The binder covers a largely helical surface of a bacterial HigA-family addiction module antidote protein. A hydrophobic patch on this surface is bordered by acidic side chains, the target's N-terminal tail and a short polar loop.

Target sequence: MHNPPHPGELLHDLWLEPMGLSITAAAKHLHVSRKTLSEIVNGKAAISSEMAVRLELAFGKSAASWLAHQAEYDLWQLKSKRQDLDITRLAPVAA

Starting sequence of the 65-residue helical minibinder: PLSIEAIAAMTDEQMAQYIAEFLYRKMKVASEAERERILYKAGASAHRMHRLIYSALLKILEERQ

Co-folded model of the target and the binder:
């Protein structure tokens, strides 16, 4: 996916805002601190596996899907740095 | 604003429809650039919930224009 939004932005714009849930109220329902949820919504922290499970239970979008989107975002952030890793593809043995 | 109990009672289809209605209202007063961003986020994933939201939103846009 080209330049995916941080999954926390999707959480805010597609779930919290439409449902009228403040970060404070959502954090209370998810049993996490407001700071923890705020950092995710603002793109400052990744969605952990535990948070992904909490989000699945609350909103029905699977934990695997939250984690997949987080992975897509993280990989996009590394796109400009791939050559800096200085890794070449291992060549297969010629037949 | 929905209560926690009302949210918990929604099926995925009901939730997607509710979200799509909200996004439509937001798009009605948005600049063209903002409308494009809303659509981009609604379709940001192939996950079933995104497909349901995006499909519902496109249907609303088609029917109400």
């Amino acid at each position: 996916m080209h330049n995916p939004p941080h999954p926390g932005e999707l959480l805010h714009d597609l779930w919290l805002e439409p449902m009228g849930l403040s970060i404070t109220a959502a954090a209370k329902h998810l049993h996490v601190s407001r700071k923890t949820l705020s950092e995710i919504v603002n793109g400052k922290a990744a969605i952990s596996s535990e948070m992904a499970v909490r989000l699945e239970l609350a909103f029905g979008k699977s934990a695997a899907s939250w984690l997949a989107h987080q992975a897509e975002y993280d990989l996009w952030q590394l796109k400009s740095k791939r050559q800096d890793l200085d890794i070449t593809r291992l060549a297969p043995v010629a037949a | 604003p929905l209560s926690i109990e009302a949210i918990a009672a929604m099926t995925d289809e009901q939730m997607a429809q509710y979200i799509a209605e909200f996004l439509y209202r937001k798009m009605k007063v948005a600049s063209e650039a903002e409308r494009e961003r809303i659509l981009y986020k609604a379709g940001a994933s192939a996950h079933r919930m995104h497909r349901l939201i995006y499909s519902a939103l496109l249907k609303i846009l088609e029917e109400r224009q």

All structures and effects reported here come from computational prediction of the interface rather than from measurement.

The first design carries Leu2Pro, which is expected to enhance affinity. In the binder's N-terminal loop, leucine only grazes target Met19, whereas proline rests against it, perhaps because the ring restrains the loop. Binder Lys41 also gains packing against target Asp13. This becomes the best design so far.

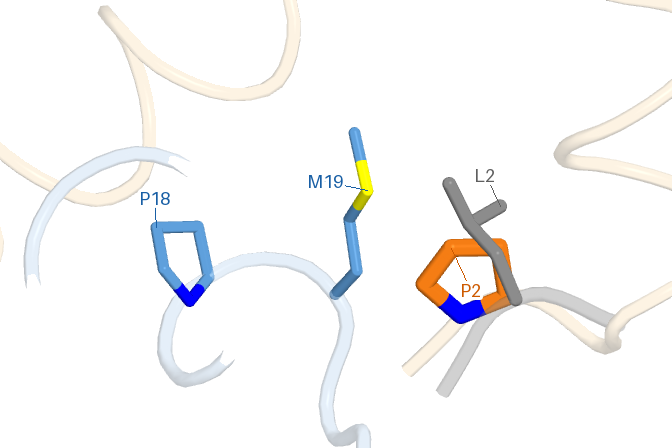
Leu2Pro beside target Pro18 and Met19, with the old side chain in gray, the new one in orange and target residues in blue. Dashes in these pictures mark polar contacts in a single prediction; the text follows the consensus of the predictions, so the two can differ.

Ala44Gly, in the binder's third helix, gives a predicted loss. The alanine touches target Met1 and Leu10, while glycine instead makes a backbone hydrogen bond to target His69. That bond apparently does not repay the missing methyl group and added flexibility, and alanine stays.

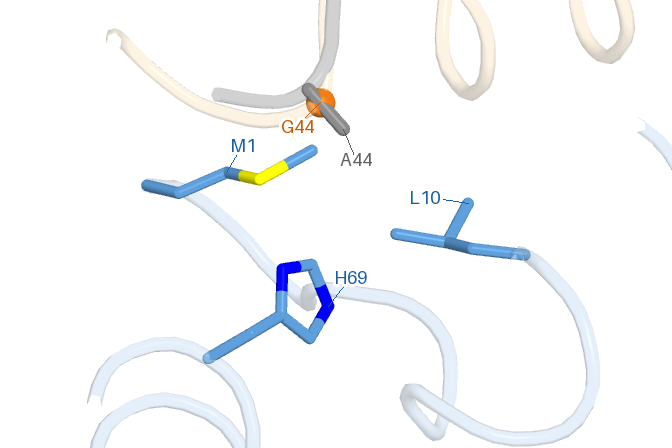
Ala44Gly with target Met1, Leu10 and His69.

Combining Lys26His with Lys41Asn is expected to reduce affinity greatly. Binder Lys26 forms a salt bridge with target Glu17, and binder Lys41 with target Glu9 and Asp13. Histidine scarcely reaches its partner, and asparagine offers a neutral hydrogen bond to target Glu9. Lost charge pairing is a likely cause, although packing on target Met19 and Leu21 also recedes. Neither edit is kept.

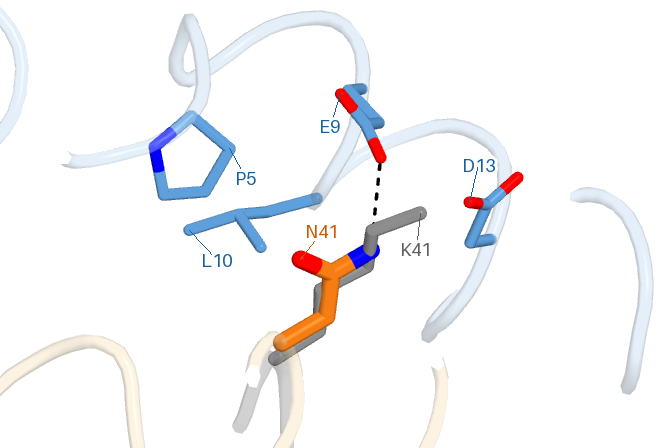
Lys41Asn with target Pro5, Glu9, Leu10 and Asp13.

Pro2Trp with Ile4Val produces a large predicted loss. Tryptophan still lies against target Met19 and adds a hydrogen bond between the backbones, while valine in the first helix trades a faint contact with target Leu21 for packing on target His29. These contacts do not explain the loss, and both edits are dropped.

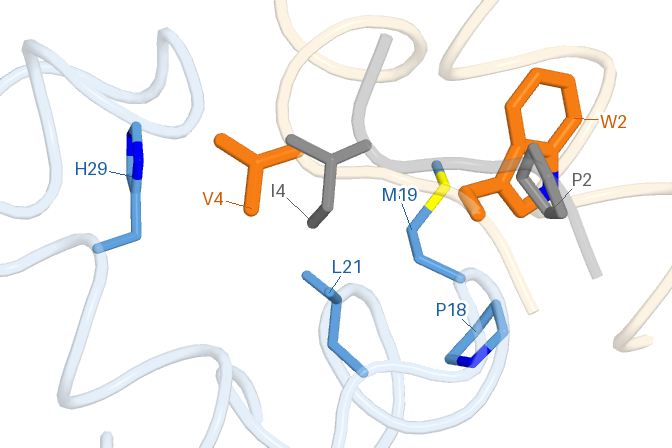
Pro2Trp and Ile4Val with target Pro18, Met19, Leu21 and His29.

Tyr18Gln with Ser45Pro brings a predicted gain. In the second helix, glutamine loosens the contact that tyrosine makes with target Met19. In the loop after the third helix, proline replaces a hydrogen bond to target Ser65 with packing on target Met1. A stiffer loop with a nonpolar contact may help, but the two effects cannot be separated. Both edits are carried forward.

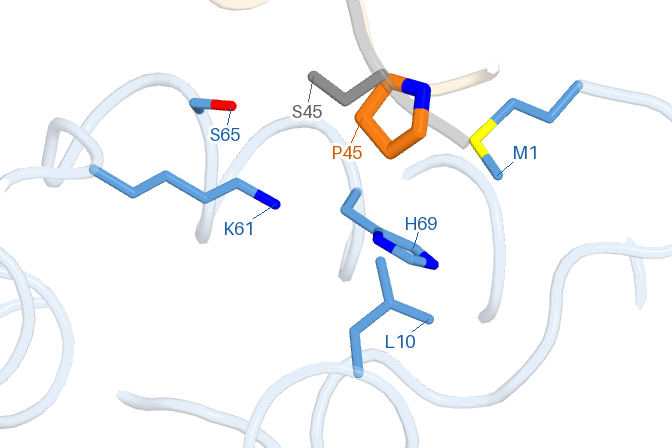
Ser45Pro with target Met1, Leu10, Lys61, Ser65 and His69.

His47Tyr and Arg48Glu together are expected to reduce affinity sharply. Binder His47 sits against target Lys61 and Ser65 and hydrogen-bonds to target Ser62, while binder Arg48, in the fourth helix, has no consistent partner. The edited binder cannot be placed reliably, so a poor fit of tyrosine against the target loop is only a conjecture. The pair is discarded.

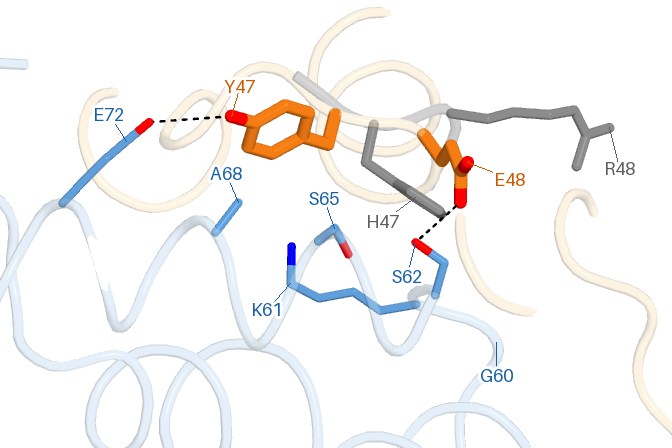
His47Tyr and Arg48Glu with nearby target residues, including Gly60, Lys61, Ser62 and Ser65.

In the first helix, Ile7Met leads to a predicted loss. Either side chain lies against target Met19 and Leu21, so the contacts offer no clear reason. The less flexible isoleucine, which is retained, may fill this spot at a lower entropic cost.

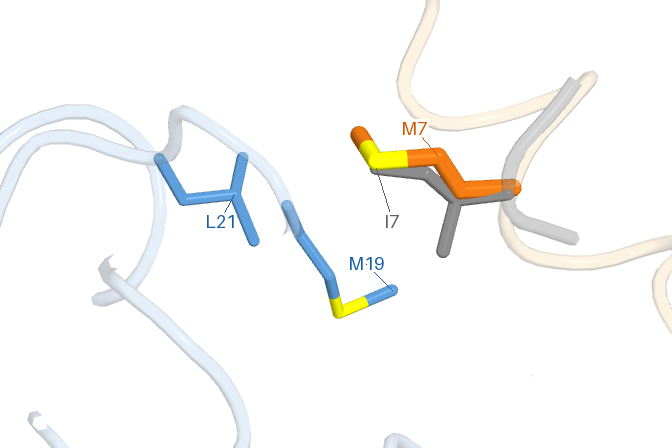
Ile7Met with target Met19 and Leu21.

Lys41Asn on its own yields a large predicted loss. From the third helix, asparagine touches target Leu10 and hydrogen-bonds to target Glu9, but the salt bridges to target Glu9 and Asp13 disappear. This edit is thus damaging even with binder Lys26 intact, suggesting that the acidic pair needs a long, positive partner. Lysine stays.

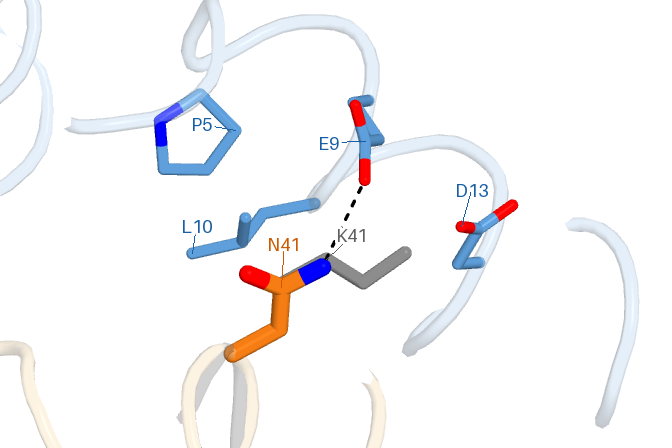
Lys41Asn among target Pro5, Glu9, Leu10 and Asp13.

The design with Ile19Leu is expected to lose much of its affinity. Isoleucine in the second helix nestles among target Leu14, Trp15, Pro18 and Met19, and with leucine no dependable binding arrangement emerges. Because the two residues are isomers, the patch seems sensitive to where the side chain branches. The edit is not adopted.

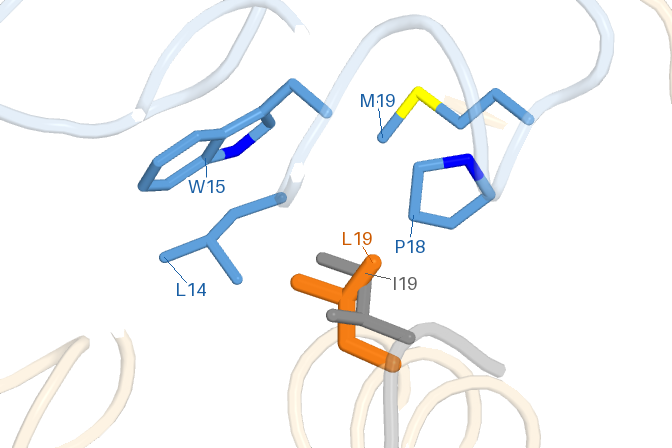
Ile19Leu with target Leu14, Trp15, Pro18 and Met19.

For Tyr40Met with Ile53Trp, the predicted loss is large. Tyrosine in the third helix leans on target Met1 and hydrogen-bonds to the backbone of target His2, while isoleucine in the fourth just brushes target Trp15. Methionine lacks the hydroxyl and tryptophan may be too bulky, but the modelled complex is too uncertain to confirm either idea. Both are set aside.

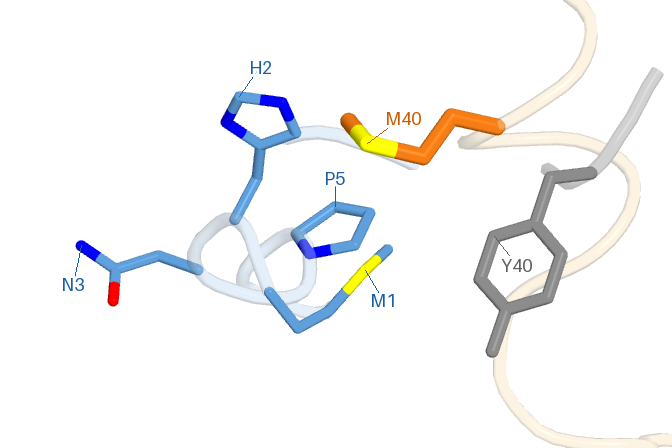
Tyr40Met with target Met1, His2, Asn3 and Pro5.

Lys41Ile plus Met49Val is expected to reduce affinity substantially. Isoleucine meets target Leu10 and Leu14 but cannot form salt bridges, and valine in the fourth helix contacts target Trp15 instead of target Lys61. Binder Arg37 picks up a salt bridge to target Asp13, apparently without compensating. The best design so far is unchanged.

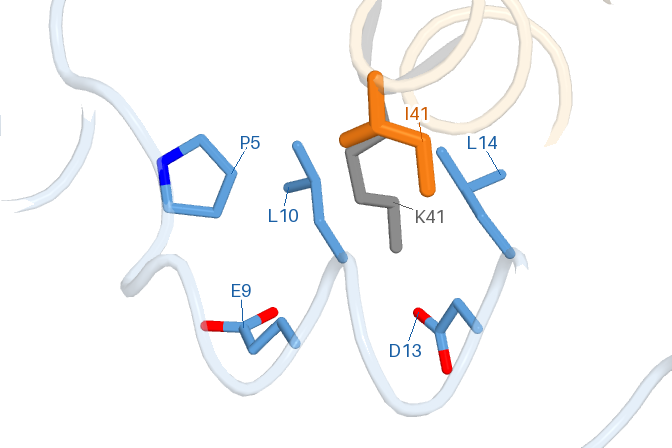
Lys41Ile with target Pro5, Glu9, Leu10, Asp13 and Leu14.

Pairing Gln18Phe with Ala42Leu results in a large predicted loss. Light touches become firmer ones, with phenylalanine on target Met19 and leucine on target Leu14, while binder Pro45 shifts from target Met1 to target His69. The extra bulk may displace the binder, although neither edit is tested alone. Neither is retained.

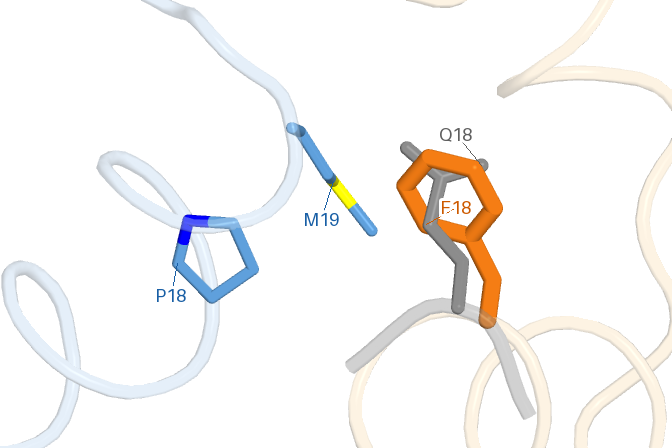
Gln18Phe with target Pro18 and Met19.

Ile53Val is expected to reduce affinity. Isoleucine only just reaches target Trp15, and valine, one carbon smaller, has no persistent contact with the target. Even this marginal hydrophobic contact may be useful, and isoleucine remains.

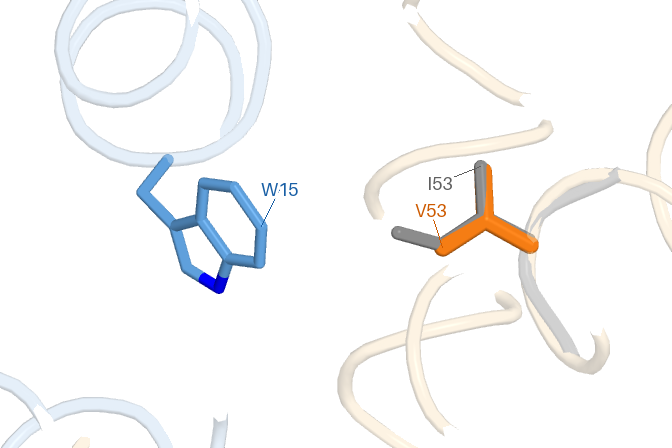
Ile53Val with target Trp15.

His47Asp together with Arg48Pro is expected to enhance affinity. Aspartate preserves the histidine's packing on target Lys61 and Ser65 and its hydrogen bonds to the backbone and side chain of target Ser62. Neither arginine nor proline engages the target consistently, so the contacts leave the gain unexplained. A negative charge may suit the nearby target lysine, and aspartate followed by proline often stabilizes the start of a helix. Both edits enter the best design so far.

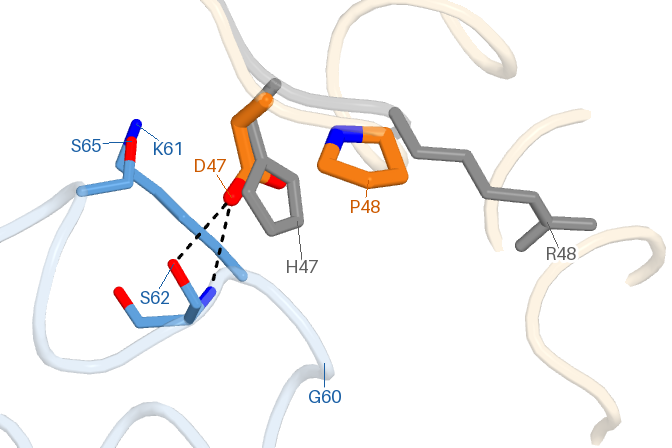
His47Asp and Arg48Pro with target Gly60, Lys61, Ser62 and Ser65.

With Phe22Trp and Lys41Glu, the design shows a large predicted loss. Tryptophan in the second helix keeps the phenylalanine's contacts with target Glu17 and Pro18. Glutamate, however, puts a negative charge beside target Glu9 and Asp13. Repulsion is a plausible cause, even though binder Arg37 now pairs with both target acids. Binder Tyr40 also loses its hydrogen bond to target His2. The edits are dropped.

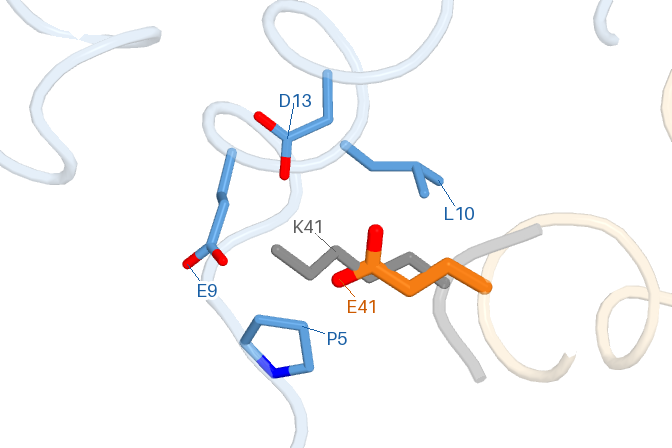
Lys41Glu with target Pro5, Glu9, Leu10 and Asp13.

Tyr40Phe with Ala44Leu is expected to reduce affinity markedly. Phenylalanine gives up the hydrogen bond to the target His2 backbone and the packing on target Met1, whereas leucine adds contact with target Met1 and Leu10. The missing hydroxyl, crowding by leucine or both could be responsible, and neither edit is kept.

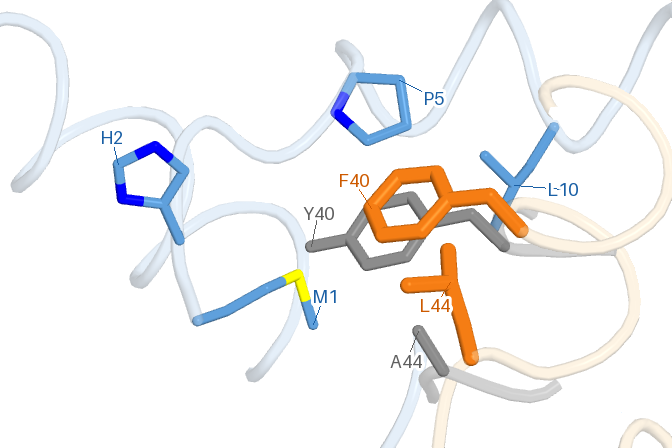
Tyr40Phe and Ala44Leu with target Met1, His2, Pro5 and Leu10.

Asp47Gln with Ile53Met gives a large predicted loss. Glutamine still touches target Ser65 but loses target Lys61 and the hydrogen bonds to target Ser62. Methionine keeps the contact with target Trp15 and extends to target Leu14. Weaker engagement of the target loop is the likelier cause, though the edits are not separated. Both are discarded.

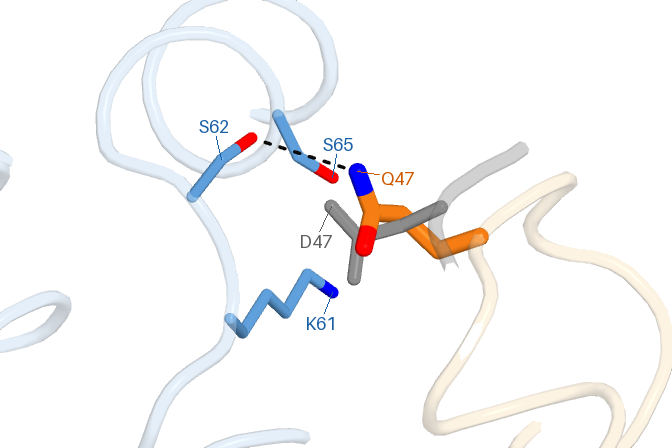
Asp47Gln with target Lys61, Ser62 and Ser65.

The best design overall carries Leu2Pro, Tyr18Gln, Ser45Pro, His47Asp and Arg48Pro. Its interface is modelled with confidence, and its predicted gain over the start is large.

Its sequence is: PPSIEAIAAMTDEQMAQQIAEFLYRKMKVASEAERERILYKAGAPADPMHRLIYSALLKILEERQ

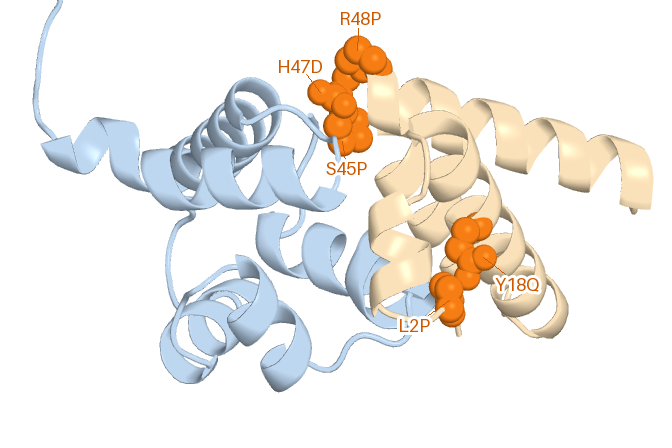
The whole final complex, with the target in pale blue, the binder in pale orange and side chains that differ from the start as orange spheres.

Against this target, the predictions favor a closely fitted hydrophobic center. Binder Ile19 sits among target Leu14, Trp15, Pro18 and Met19, supported by binder Ile7, Met15, Phe22, Leu23 and Ile53. Along the acidic edge they favor positive side chains, above all binder Lys41 between target Glu9 and Asp13. Binder Lys26 pairs with target Glu17, though its contribution is not isolated.

At the margins, the favored design has binder Tyr40 hydrogen-bonded to the backbone of the target's tail and a compact polar residue, binder Asp47, bonded to target Ser62. Prolines at binder positions 2, 45 and 48, in loops or at a helix start, accompany the predicted gains, although only the first is tested alone. The predictions argue against removing or reversing the charge at binder position 41, reshaping the isoleucines at positions 7, 19 and 53, placing glycine at position 44, or giving up the hydrogen bonds at positions 40 and 47. They also give no support to enlarging hydrophobic side chains merely to add contact.